The target is a universal stress protein from Micrococcales.

Target sequence: MTILVAYSHTDEGAAALAHAARLSAKDAQDLVVFDLDASSTADDGSIAPGHLPEGSVADGHSVSWRGPDHQSQDAAGDLLDVAEQIGAEAIVVGVRRRSRVGKLILGSMALKIIIDANVPVIAVKAEQHER

Starting nanobody, numbered sequentially: QVQLVETGGGSVQAGDSLTLSCAASERIPNPLILGWYRQVPGKEREPVAALIVVGGLTNYADSVEGRFTISRDNAKNTMYLRMSSLKPEDTAVYYCAAETQGGGSGPKYYWGQGTQVTVSS

Folding the sequences together gives this model.
Amino acid sequence: MTILVAYSHTDEGAAALAHAARLSAKDAQDLVVFDLDASSTADDGSIAPGHLPEGSVADGHSVSWRGPDHQSQDAAGDLLDVAEQIGAEAIVVGVRRRSRVGKLILGSMALKIIIDANVPVIAVKAEQHER
Amino acid sequence: QVQLVETGGGSVQAGDSLTLSCAASERIPNPLILGWYRQVPGKEREPVAALIVVGGLTNYADSVEGRFTISRDNAKNTMYLRMSSLKPEDTAVYYCAAETQGGGSGPKYYWGQGTQVTVSS
């Protein structure tokens, strides 16, 4: 069983990755992390650590890294192609609320994934402050 | 402000083992990905190992798979890279890094200053 997560270097992307990783670890499900924005710099100018290493196997399941094709203009489309190639059974995406009671904010890529996916899409909310 | 400091580097012989430590000055808030990277002079920094904190999921570069192990000790705010069966091509400056969940402010990245590992044949 393979879970595909739409990862980005945003609060909602991080929430999606954390949730997908939790599912993968709990149920020994293969995880594919698709980095929608393969290159990023933080708002404070610091440089993201870069890509996760490719190809390793955790106990009982695999964790691997994918990204859009070089010079791609449609990262969401590339993600959906990967979902078909790997036989993903679910796609995890991040969303955020404007406030605790406000409307959800869907990025253009998340919306395209929800509309065009042929498998269940799990929307994970980024607004999860406990402290 | 969280600061990361690497220790444990040094000079060893091919086939030896070495463990690097990366101590955080205080608890890293909402850690998402912890990692080790390395850089040979004149080349780009490359990923070596990563730990997705939720679930304890690890990834390794093919060149170190089976020889290196990333781990952490939450009580000590410290992560480790255990390196075994070292080869001359493992010679590099090793950096630890952390990416946090943003909690409304976007993600934040922390880097150590690096520690030299030299492996002689």

All structures and outcomes here are computed predictions, and no binding was measured.

## Round 1

What do the binder substitutions V54P in CDR2 and G102Y in CDR3 do?

Result: Predicted affinity increases, and both are carried forward. P54 keeps valine's packing on the target's helical A18 and R22 but gives up A21. Y102 reaches target H129, whereas glycine only grazed target D11. Proline may stiffen its loop and tyrosine adds surface, but neither can be credited alone.

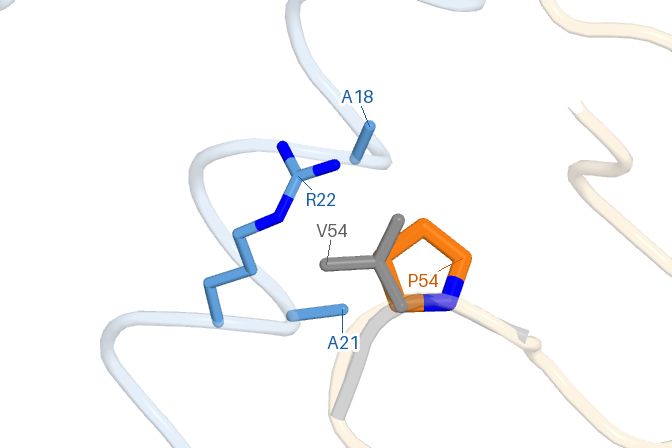
V54P, with the old side chain in gray, the new one in orange, and target A18, A21 and R22 in blue. The close-ups each come from a single predicted structure, whose polar contacts are dashed; the text counts only contacts that most of the models share.

## Round 2

How does the design fare with I52T in CDR2?

Result: This substitution is expected to reduce affinity greatly and is dropped. Isoleucine lightly touches target L17, A21 and V63, while threonine makes no lasting contact. A smaller, polar side chain probably suits this hydrophobic patch poorly.

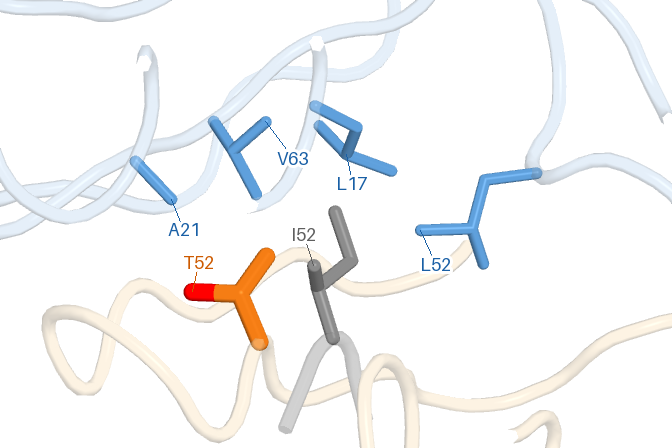
I52T beside target L17, A21, L52 and V63.

## Round 3

What follows from pairing G55A with L57M in CDR2?

Result: Predicted affinity decreases sharply, so neither is kept. Binder A55 rests on target A21, which glycine only brushed. M57 retains leucine's contacts with target A21, A25 and V63 and adds H61. These added contacts do not explain the decline.

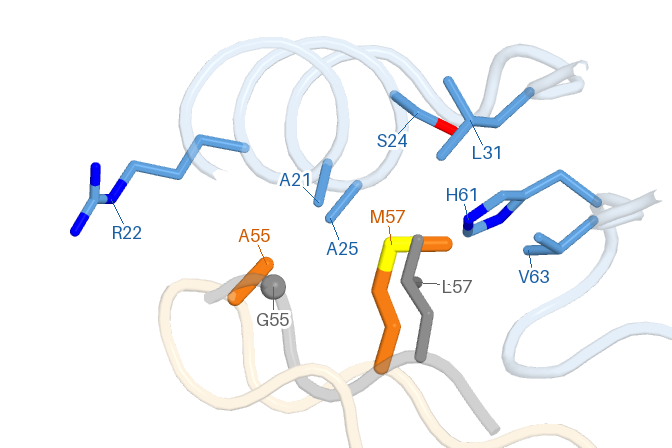
L57M and G55A with target A21, A25, H61 and V63.

## Round 4

What is the effect of P54G in CDR2 with G103P in CDR3?

Result: The pair is expected to reduce affinity substantially and is discarded. G54 loses proline's packing on target A18 and R22. Binder position 103 stays marginal near target D11, while its neighbor Y102 loses target H129. Lost packing or altered loop flexibility could be responsible.

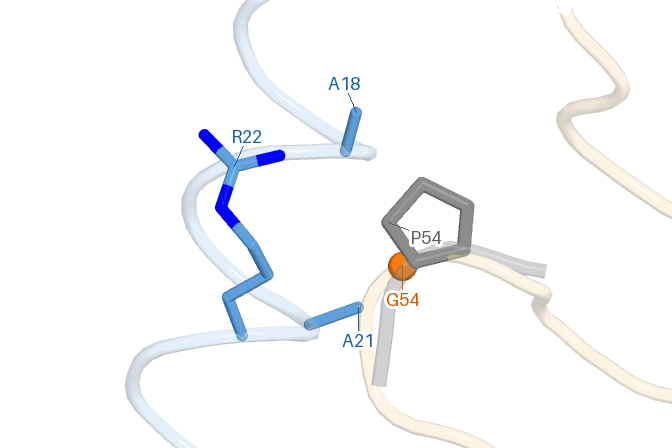
P54G facing target A18, A21 and R22.

## Round 5

How do L32R in CDR1 and G55N in CDR2 compare with the best design so far?

Result: Predicted affinity decreases steeply, and both are rejected. The variant cannot be placed reliably on the target, so its contacts are unknown. Binder L32 had lain against target A14, L17 and A18, a nonpolar helix face that plausibly disfavors arginine, though N55 may also contribute.

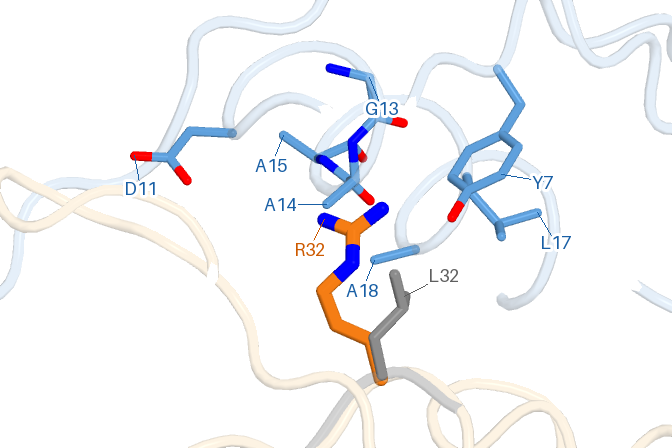
L32R, laid onto the earlier design's pose, near target A14, L17 and A18.

## Round 6

What happens with N30F in CDR1 and I52L in CDR2?

Result: Predicted affinity is essentially unchanged, and the pair is not adopted. Binder position 30 has no stable contact as either residue. Leucine at 52 turns light touches on target L17 and A21 into packing. Together with I52T, this suggests that the position needs a sizeable hydrophobic side chain but tolerates different branching.

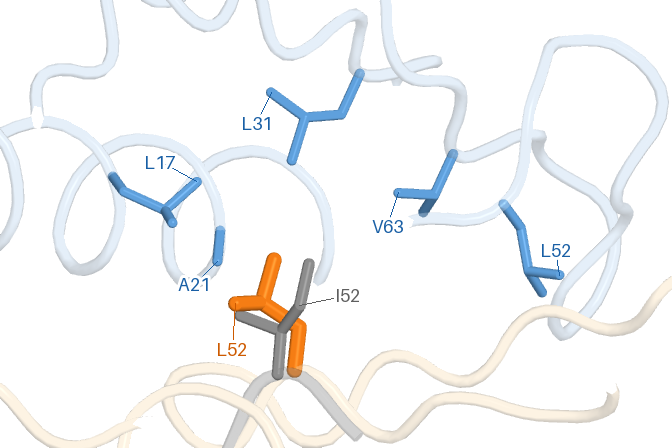
I52L among target L17, A21, L31, L52 and V63.

## Round 7

What does E99F in CDR3 do on its own?

Result: It is expected to enhance affinity and joins the best design so far. Glutamate's hydrogen bond to target Y7 gives way to phenylalanine packing on target H9, P49 and G50. Binder R45, A50 and W111 also gain contacts along the target's I47 to P53 loop. An aromatic ring likely suits this site better than a charge that must shed water.

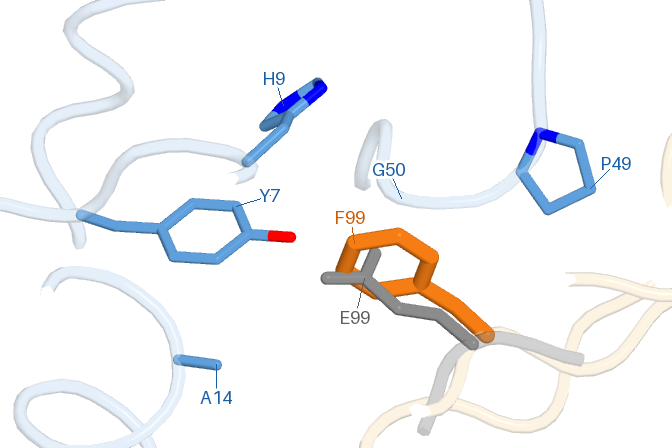
E99F with target Y7, H9, P49 and G50.

## Round 8

How do the adjacent CDR2 substitutions L57I and T58H fare?

Result: A large decrease in predicted affinity rules them out. Binder I57 holds target A21 but loses A25 and V63, and H58, like threonine, only skims the surface. Isoleucine branches nearer the backbone and may be unable to bridge the target's helix and strand, although its effect is not isolated.

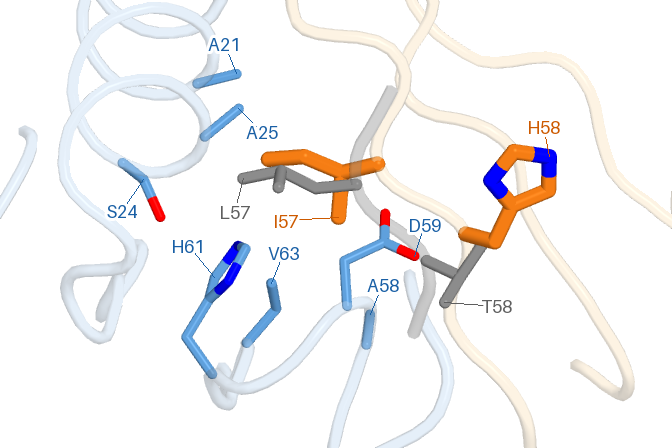
L57I and T58H near target A21, A25, A58, D59 and V63.

## Round 9

What comes of combining A50V and L57R in CDR2?

Result: Predicted affinity decreases markedly, and neither is retained. V50 adds target L52 to alanine's contact with target P53. R57 loses target A21 but hydrogen bonds to the backbone of target Q29, H61 and S62. Those bonds may not repay the cost of partly burying a charge, or valine may crowd the target loop.

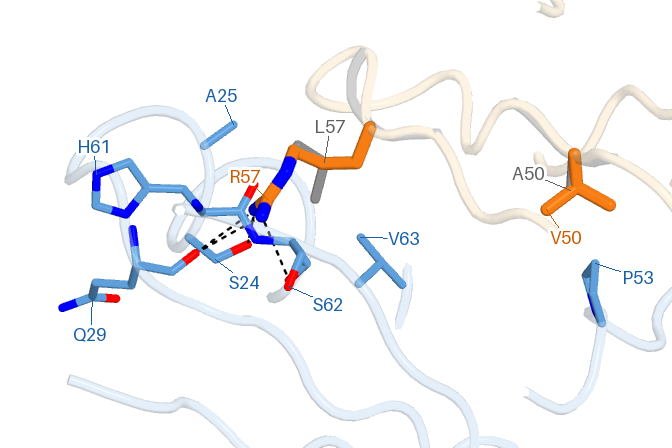
L57R and A50V with target A25, Q29, P53, H61 and S62.

## Round 10

What if P54V restores the CDR2 valine while CDR3 takes Y109F?

Result: Together they are expected to reduce affinity greatly, and they are set aside. V54 regains target A21, but F109 loses tyrosine's packing on target A48 and P49, and the binder shifts position. The tyrosine hydroxyl may help seat the ring, though losing proline could matter too.

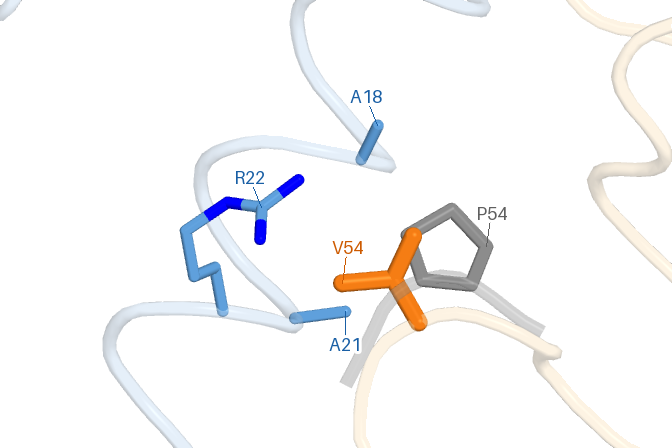
P54V beside target A18, A21 and R22.

## Round 11

What is the outcome of N59I in CDR2 with Y102K in CDR3?

Result: Predicted affinity increases, and both enter the best design so far. I59 gives up asparagine's hydrogen bond to the target P53 backbone but spreads its packing across target P53, G55, V63, S64 and W65. K102 lies against target D11, which tyrosine hardly reached. Hydrophobic burial and charge complementarity may both help.

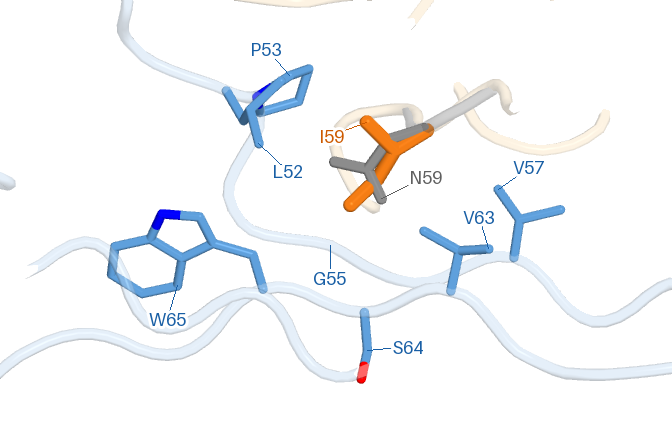
N59I among target P53, G55, V63, S64 and W65.

## Round 12

How does the design respond to F99M and Y109R in CDR3?

Result: Predicted affinity decreases sharply, so both are dropped. M99 trades target H9, P49 and G50 for I47, while R109 trades target A48 and P49 for S46, and the binder moves. The two rings may help anchor it around target P49, but their roles are not separated here.

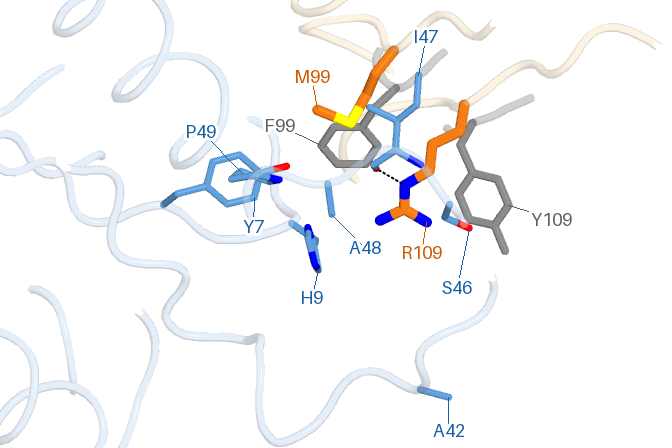
Y109R and F99M with target H9, S46, I47, A48 and P49.

## Round 13

What does A50F in CDR2 do alone?

Result: It is expected to reduce affinity substantially and is not kept. The ring keeps target P53 and adds L52, but binder I33 loses target G50 and L52, and binder I59 loses target G55. Extra bulk here seems to disturb neighboring contacts.

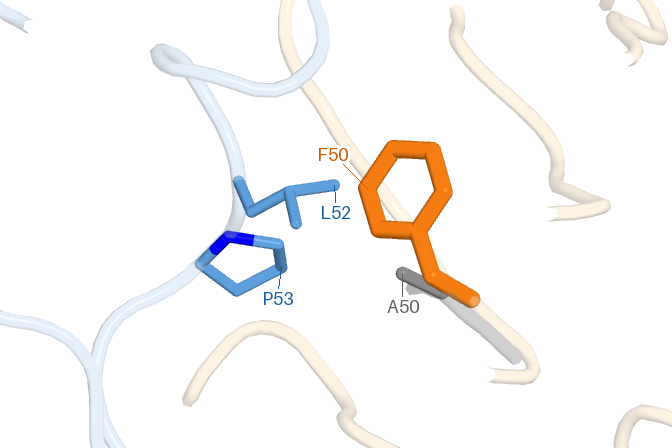
A50F next to target L52 and P53.

## Round 14

What about A50Y together with T58M in CDR2?

Result: Predicted affinity again decreases steeply, and the pair is discarded. Y50 only grazes target P53, where alanine packed, and M58 loses threonine's faint contacts. The binder shifts, taking its L32 off target A14, L17 and A18. This fits limited room at binder position 50, although M58 may share responsibility.

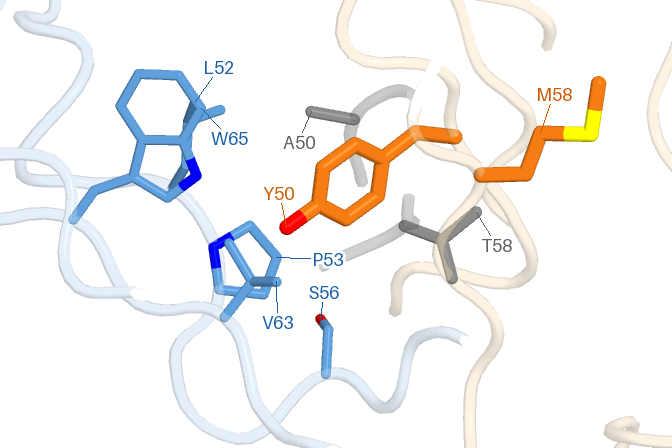
A50Y and T58M near target P53, V63 and W65.

## Round 15

What happens when I59N returns asparagine to CDR2?

Result: The reversal is expected to reduce affinity greatly, so I59 stays. Asparagine touches target P53 and S56 and hydrogen bonds to the target V63 backbone, but the broad packing on that strand disappears. Binder K102 and K108 also lose target D11. This single substitution shows that isoleucine matters in this design, probably through hydrophobic coverage.

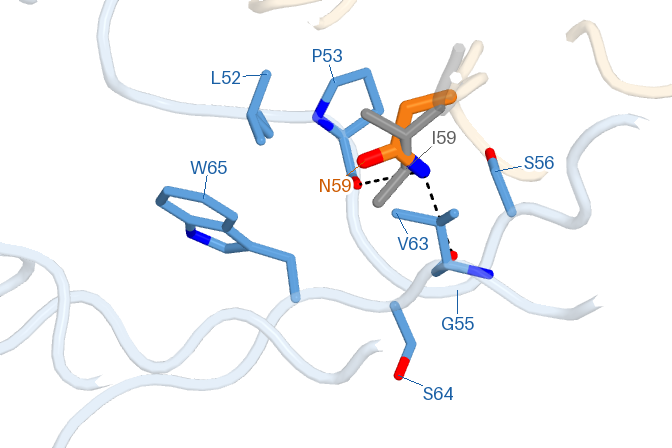
I59N with target P53, S56, V63 and W65.

## What this target wants

The best design overall comes from round 11 and carries V54P, N59I, E99F and G102K. Its interface is confidently modelled, and its predicted affinity is far above that of the start.

Final sequence: QVQLVETGGGSVQAGDSLTLSCAASERIPNPLILGWYRQVPGKEREPVAALIVPGGLTIYADSVEGRFTISRDNAKNTMYLRMSSLKPEDTAVYYCAAFTQKGGSGPKYYWGQGTQVTVSS

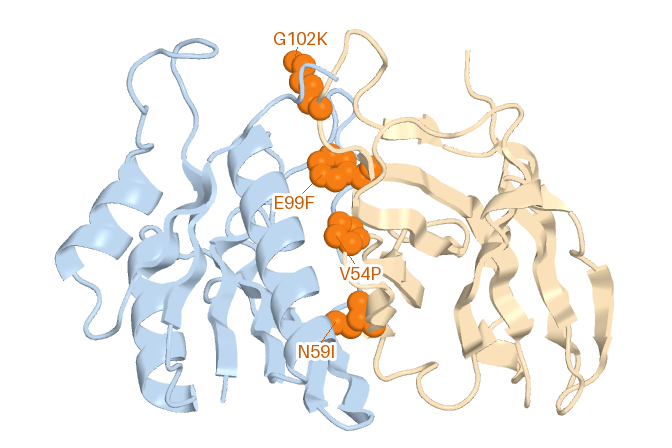
The final complex, with the target in pale blue, the binder in pale orange, and side chains that differ from the start as orange spheres.

The predictions favor a largely hydrophobic binding face. Binder L32, I33, I52, P54 and L57 cover the target helix from A14 to A25, with leucine apparently tolerated at binder position 52. The clearest individual preferences are for an aromatic F99 against target H9, P49 and G50, and an aliphatic I59 between target P53 and W65. Binder Y109 and W111 add rings over target A48 and P49, while binder K102 and K108 place positive charge by target D11, the latter in a salt bridge.

The predictions also favor keeping binder A50 small and avoiding a small polar residue at position 52. With less certainty, because these substitutions came in pairs, they argue against a charge at binder position 32 and against replacing P54, G55, L57 or Y109. Added contacts or hydrogen bonds do not by themselves raise predicted affinity, especially when existing packing is lost.